Scientist: The target is a (2Fe-2S) ferredoxin domain-containing protein from Morganella morganii: MYLPGGDSAADAKQAGDVMTELEKQSNSREPKAESNPNWEKTPPYRYHLFFCMGPRCVCRGAKSLLMQLRHQLVVRNLFENENGVLLTRSHCQYPCNQGPLVTVYPDNLWYRLTTPEEIHLFVSEQIEQGRVVPSLLADHK

The starting binder is a nanobody: QVQLVESGGGLVQAGGSLRLSCAASGSISSFEYAGWYRQAPGKQRELVAAILSSGEIYYADSVKGRFTLSRDNAKNTVYLQMNSLKPEDTAVYYCNVDDDEEYWGQGTQVTVSS

This is the structural model for those sequences.
Amino acid sequence: MYLPGGDSAADAKQAGDVMTELEKQSNSREPKAESNPNWEKTPPYRYHLFFCMGPRCVCRGAKSLLMQLRHQLVVRNLFENENGVLLTRSHCQYPCNQGPLVTVYPDNLWYRLTTPEEIHLFVSEQIEQGRVVPSLLADHK
Amino acid sequence: QVQLVESGGGLVQAGGSLRLSCAASGSISSFEYAGWYRQAPGKQRELVAAILSSGEIYYADSVKGRFTLSRDNAKNTVYLQMNSLKPEDTAVYYCNVDDDEEYWGQGTQVTVSS
Repeated sequence: MYLPGGDSAADAKQAGDVMTELEKQSNSREPKAESNPNWEKTPPYRYHLFFCMGPRCVCRGAKSLLMQLRHQLVVRNLFENENGVLLTRSHCQYPCNQGPLVTVYPDNLWYRLTTPEEIHLFVSEQIEQGRVVPSLLADHK
Repeated sequence: QVQLVESGGGLVQAGGSLRLSCAASGSISSFEYAGWYRQAPGKQRELVAAILSSGEIYYADSVKGRFTLSRDNAKNTVYLQMNSLKPEDTAVYYCNVDDDEEYWGQGTQVTVSS
């Protein structure tokens, strides 16, 4: 699974020479913004998920869990289609101490997903079946 | 800093073949998450094919049986072999790699004429 919104880099030569040259040039400009694709439309989805990648969620394993979530969505054919998910990496969504947080729209549900087993349950119940999993909801209010 | 260089796009007749390459430069340990997206003007982007963390390869339904994704970790390169091309495959194809950070190529145009 691949999420848009990341940065990409342009042309390269030999790896060693390219790295040295790019390191010298990195101080002059913000080249990353010009290398991102110009996506014209959002992909199709039933749920828009915002997965917190703020610093505290990252310290609690958010990157590994995001990769596992993406994997399960793709293999179950629930990624970027009418029955599935648009998955967006977000900055802090508060409350960070309950993270890693995932918010689900349009339903406005706030989940705390901390293990691969919780990811599996979340995908099986919330995404596939449309059923809320109360034991995984964050206490955000 | 990782840079992705796409190649292999171009103009081809319907029924023809093209092979896209995406070579990564810089410090990349492996292509654990790598693949190809495409977008035609005015259309939503589409994940075309990807190598997943399990080593499994995903293909969009629209390309199954016609496209083959492969990788060569020794060369830090991902390939998309596109056979039996159709006009609806016309798009800009983007290489995407998600290792420590998410990286994108600048895109390579594929145009399939009828």

Where do they meet?

Colleague: The binder's CDR loops face a helical stretch of the target, from Lys63 to Val75, and Arg89 on a nearby strand. Its framework lies against target loops around Trp39 and Phe79. Numbering is sequential along each chain, without an antibody scheme. Every structure and binding effect here is computed, not measured.

Scientist: How would you classify the binder change D98G: enhancing, neutral or detrimental?

Colleague: Strongly detrimental to predicted affinity. Asp98 in CDR3 rests against target Met67 and forms salt bridges with Arg70 and Arg89. Glycine has no carboxylate to offer them, which may be why the mutant has no reliable placement.

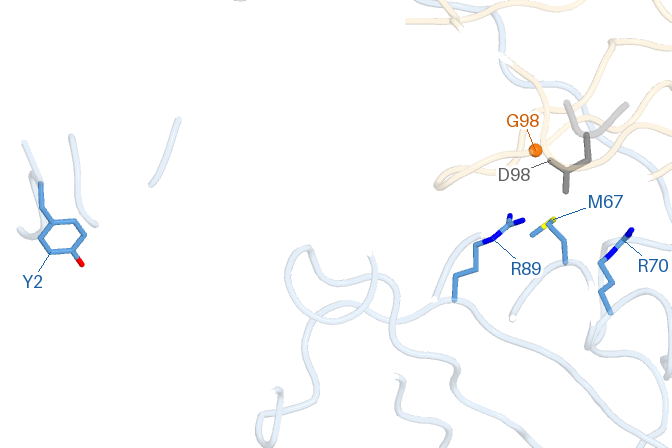
D98G near target Met67, Arg70 and Arg89, with the old side chain gray, the new residue orange and target residues blue. Throughout, dashed lines are the polar contacts of just the one model drawn; the text goes by what most predictions agree on, which may be fewer bonds.

Scientist: Does G26F make the starting design a weaker binder?

Colleague: Yes, it is predicted to be weaker, and its placement becomes uncertain. Gly26 in CDR1 has no consistent target contact, so contacts don't explain the loss.

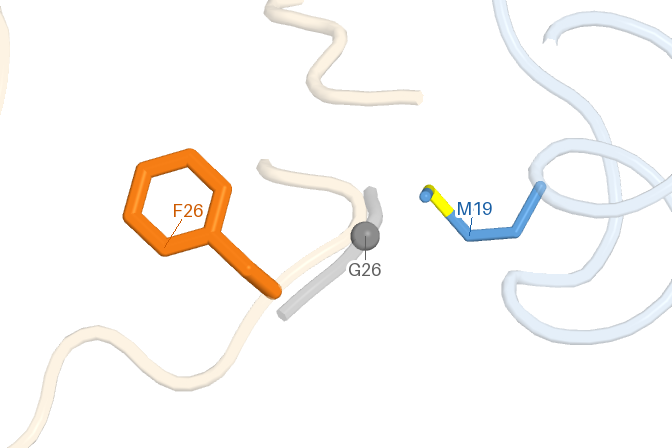
G26F, laid onto the earlier design's pose, near target Met19.

Scientist: Consider E102F. Does it raise, lower or preserve binding?

Colleague: It lowers predicted binding. Glu102 in CDR3 only grazes target Arg89, but its negative charge may suit that neighborhood better than a phenyl ring. The mutant's own contacts are too uncertain to read.

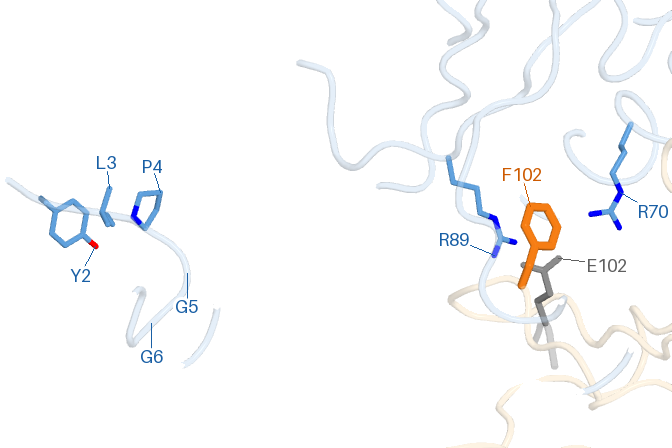
E102F near target Tyr2, Arg70 and Arg89.

Scientist: Tell me whether Y103A affects binding.

Colleague: It seems to: modelled binding weakens sharply, with no dependable pose. Tyr103 in CDR3 makes no lasting target contact. Its ring might support the loop's shape, but that is conjecture.

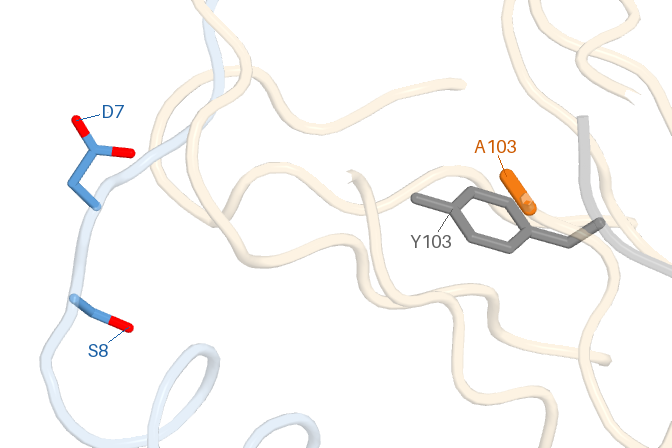
Y103A near target Asp7 and Ser8.

Scientist: Classify the effect of L52W on affinity.

Colleague: Greatly enhancing, by prediction, so this mutant becomes the working design that we build on. Leu52 in CDR2 touches target His71. With a shift in pose, tryptophan covers both His71 and Val74, plausibly burying more of the helix's nonpolar surface.

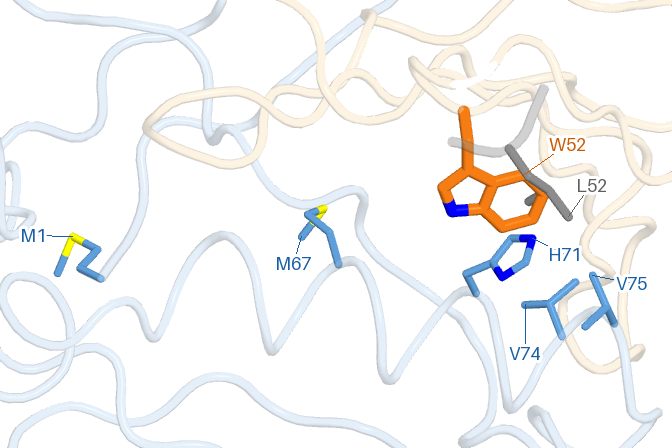
L52W beside target His71, Val74 and Val75.

Scientist: Does W52V weaken that working design?

Colleague: No, predicted binding is about the same, and Trp52 stays. Valine meets target His71 and Val75 as the binder shifts. Binder Glu56 loses its hydrogen bond to target His71, while binder Tyr37 gains one to target Arg70, so the rearrangements may balance out.

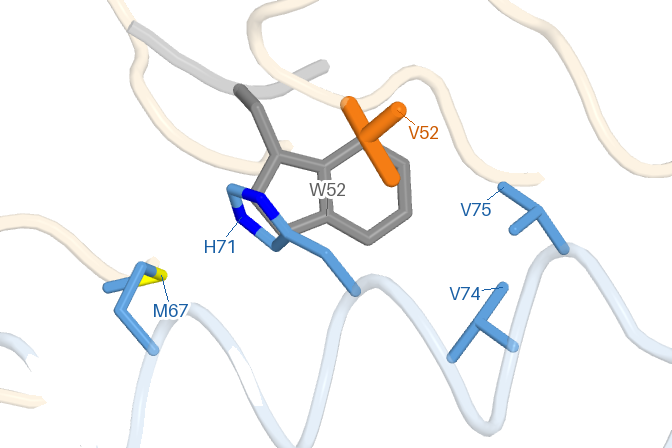
W52V beside target His71, Val74 and Val75.

Scientist: And does W52S raise, lower or preserve binding?

Colleague: It lowers computed binding greatly. Serine keeps target His71 but loses Val74, and the binder docks differently. A small polar side chain seems a poor cover for this patch.

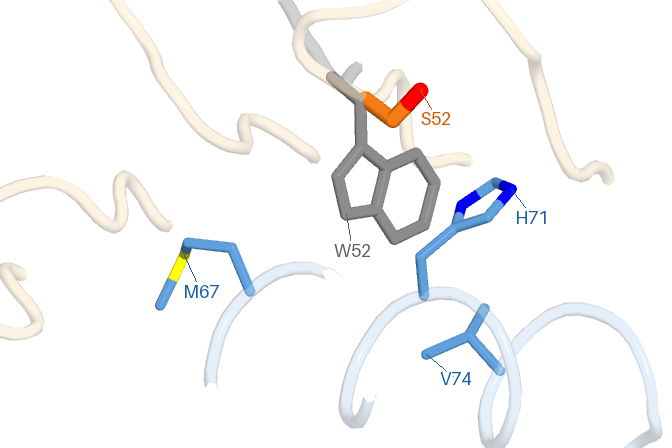
W52S beside target Met67, His71 and Val74.

Scientist: Does D98L affect how the binder binds?

Colleague: It appears to: predicted binding is far weaker. Leucine lies against target Met67 and Arg70 but cannot replace aspartate's salt bridges to Arg70 and Arg89. The pose moves, and framework Gln39 loses target Trp39 and Glu40. Packing apparently cannot substitute for charge here.

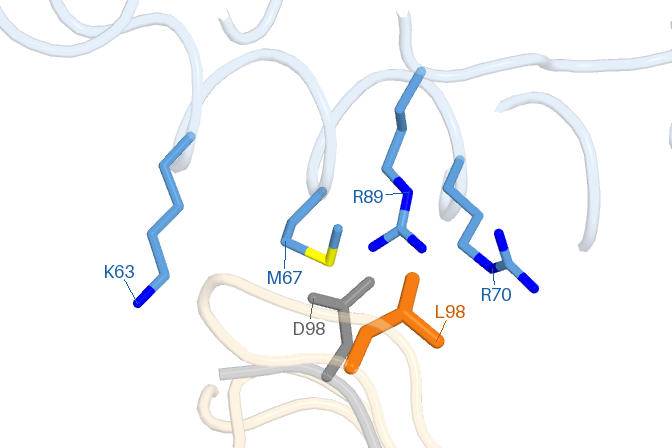
D98L among target Lys63, Met67, Arg70 and Arg89.

Scientist: Is Y33F enhancing, neutral or detrimental?

Colleague: Detrimental, in the prediction. Either ring at this CDR1 position leans on target Arg70. As the pose shifts, binder Tyr37 and Asn96 gain hydrogen bonds to that arginine, and binder Gln44 loses target Lys41. These mixed effects don't clearly explain the decline.

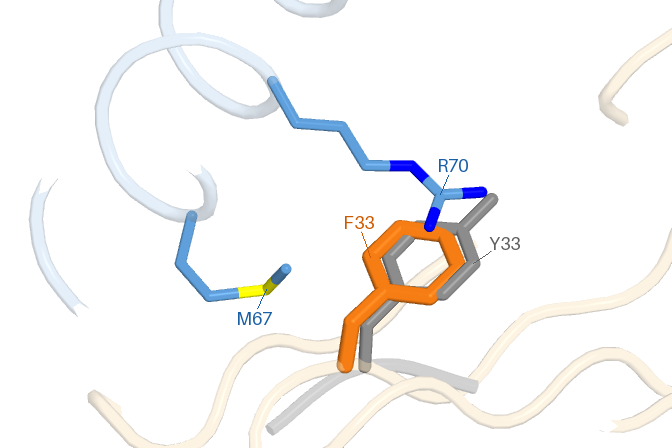
Y33F beside target Met67 and Arg70.

Scientist: Does Y33W+D98E make it a weaker binder?

Colleague: No, a stronger one is predicted, and both changes enter the working design. In an adjusted pose, binder Trp33 keeps target Arg70 and adds Val74. Binder Glu98 retains the salt bridges to target Arg70 and Arg89, though not aspartate's contact with Met67. Neither change can be credited alone.

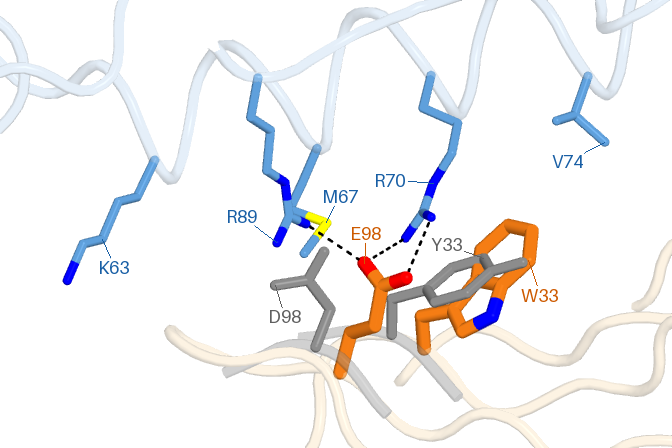
Y33W+D98E near target Met67, Arg70, Val74 and Arg89.

Scientist: Consider the reversion W52L on this background. What happens to binding?

Colleague: It is predicted to fall. Binder Trp52 now spans target His71, Val74 and Val75, whereas leucine misses Val75, and binder Glu56 loses its hydrogen bond to target His71. Since valine holds up on the earlier background, fit probably matters more than size alone.

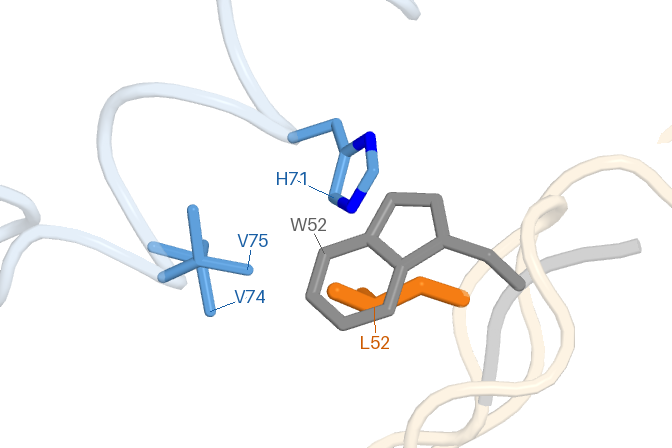
W52L beside target His71, Val74 and Val75.

Scientist: Tell me whether W33R+D99E affects binding.

Colleague: It seems to: computed binding drops steeply. The binder trades a ring lying on target Arg70 and Val74 for a positive charge close to Arg70. Binder residue 99 just brushes target Met67 either way. Repulsion is a plausible cause, though the changes aren't separated.

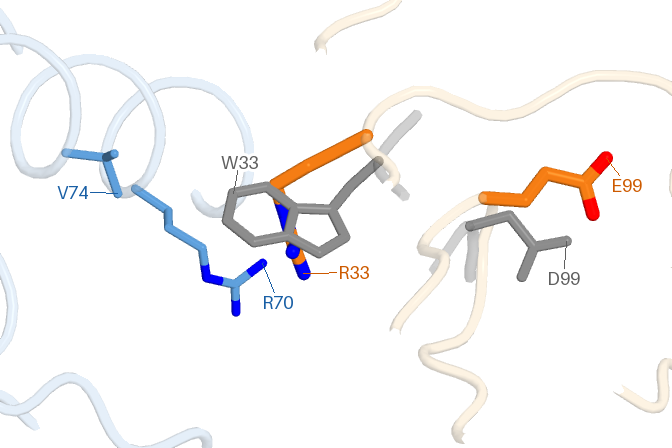
W33R+D99E with target Arg70 and Val74.

Scientist: How would you classify D99S?

Colleague: As enhancing predicted affinity, so it joins the working design. Asp99 in CDR3 hardly reaches target Met67, while Ser99 hydrogen-bonds through its backbone to target Lys63. Binder Asp100 swaps its salt bridge with that lysine for a backbone hydrogen bond, and binder Glu98 gains a salt bridge to it. The benefit may come from how the loop settles around the lysine.

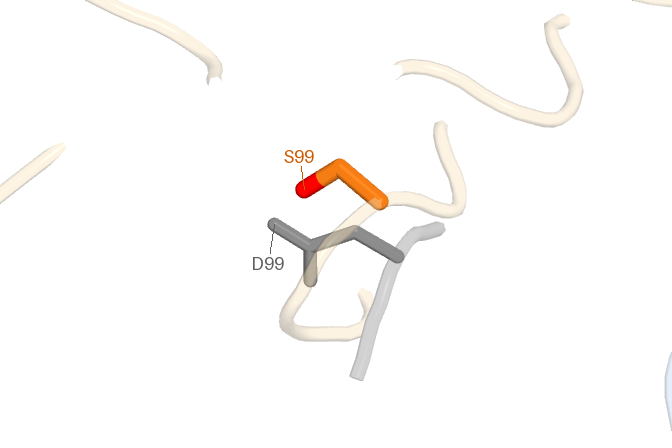
D99S, with no target residue close enough to be drawn.

Scientist: Does N96M weaken binding?

Colleague: Yes, according to the prediction. Asn96 in CDR3 skims target Arg70, and methionine finds no stable partner. The cost may be indirect: binder Trp33 loses target Val74, and binder Glu98 loses target Lys63.

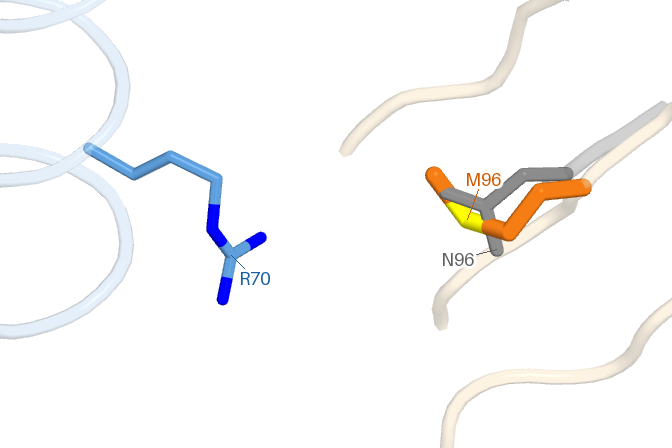
N96M near target Arg70.

Scientist: Take E32P+S99G. Is binding raised, lowered or preserved?

Colleague: Roughly preserved in the model, so the working design stands. The pose shifts, and proline in CDR1 settles on target Met67, which glutamate only grazes. Binder residue 99 loses its hydrogen bond to target Lys63. The effects may cancel, or both may be small.

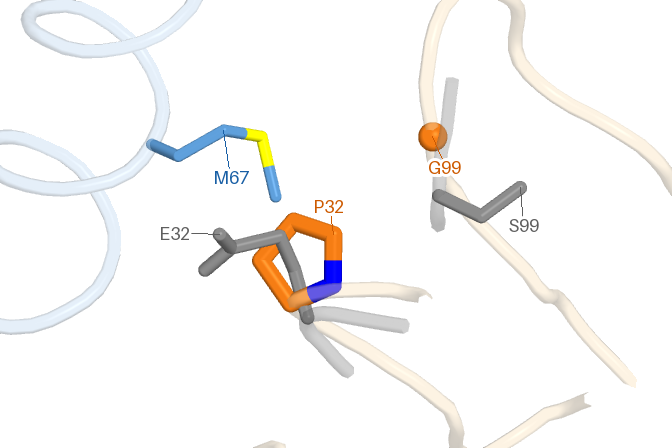
E32P+S99G with target Met67.

Scientist: Does W52K+D100E have any effect?

Colleague: Apparently so: predicted binding is much weaker, with no trustworthy placement. Lysine replaces the ring covering target His71, Val74 and Val75, and glutamate replaces a residue whose backbone bonds to target Lys63. A charge on that largely nonpolar patch is suspect, but either change could contribute.

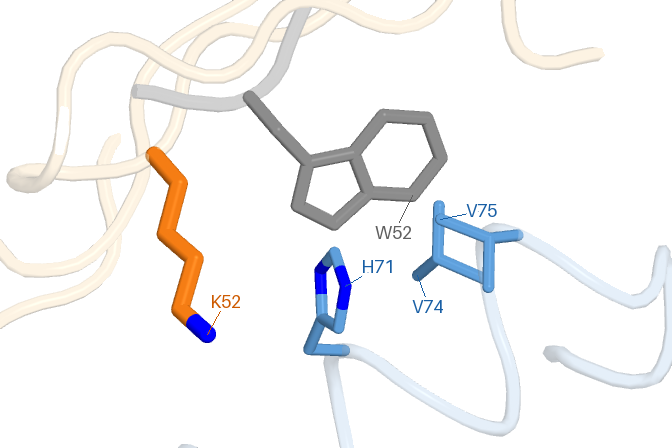
W52K beside target His71, Val74 and Val75.

Scientist: Classify E98I for me.

Colleague: Detrimental to expected affinity. Isoleucine keeps the contact with target Met67 but gives up salt bridges to Lys63, Arg70 and Arg89. As with glycine and leucine, the likely problem is the missing acid.

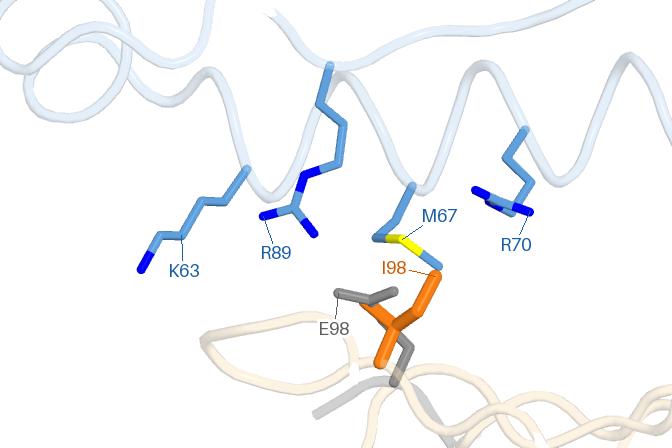
E98I among target Lys63, Met67, Arg70 and Arg89.

Scientist: Does N96D make a weaker binder?

Colleague: No, predicted binding is essentially unchanged, and Asn96 stays. Aspartate turns a glancing contact with target Arg70 into a salt bridge, while binder Trp104 loses target Ser35. With binder Glu98 already pairing with that arginine, another acid may add little.

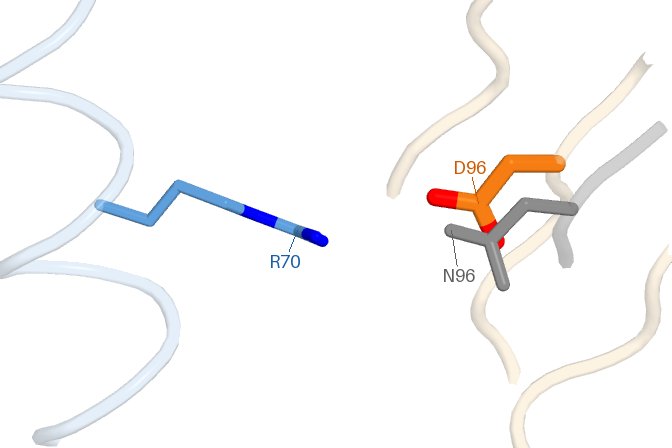
N96D near target Arg70.

Scientist: Which design comes out best overall?

Colleague: The one carrying Y33W+L52W+D98E+D99S. It is predicted to bind far better than the start, with a confidently modelled interface. Its sequence is: QVQLVESGGGLVQAGGSLRLSCAASGSISSFEWAGWYRQAPGKQRELVAAIWSSGEIYYADSVKGRFTLSRDNAKNTVYLQMNSLKPEDTAVYYCNVESDEEYWGQGTQVTVSS

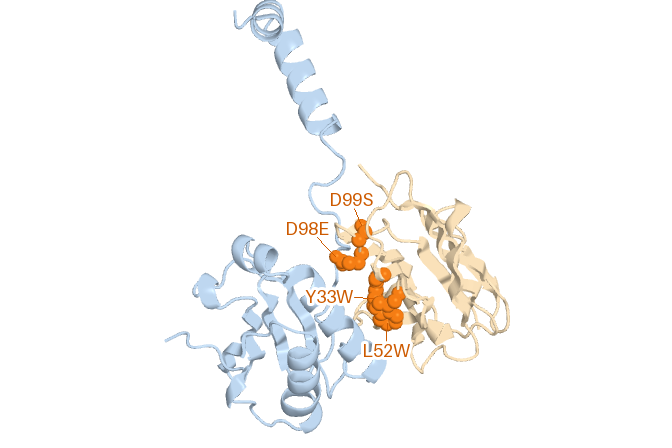
The final complex, with the target pale blue, the binder pale orange and side chains that differ from the start as orange spheres.

Scientist: So what does this target want from a binder?

Colleague: The predictions favor an acid at binder position 98, facing target Lys63, Arg70 and Arg89, and serine over aspartate at binder position 99. They favor a well-fitting hydrophobic side chain at 52 against target His71, Val74 and Val75: tryptophan, with valine comparable where tried. Tryptophan at binder position 33, spanning target Arg70 and Val74, is favored in combination with Glu98. Framework Gln39, Gln44, Arg45, Tyr94 and Trp104 cover the target loop around Trp39, though no mutant tests them.

The predictions disfavor removing the acid at binder position 98, serine or leucine at 52, phenylalanine at 33 and methionine at 96. Positive charges at 33 and 52 also look unfavorable, though each appears only in a double mutant. Finally, they favor keeping binder Gly26, Glu102 and Tyr103: a residue with little or no target contact is not necessarily free to change.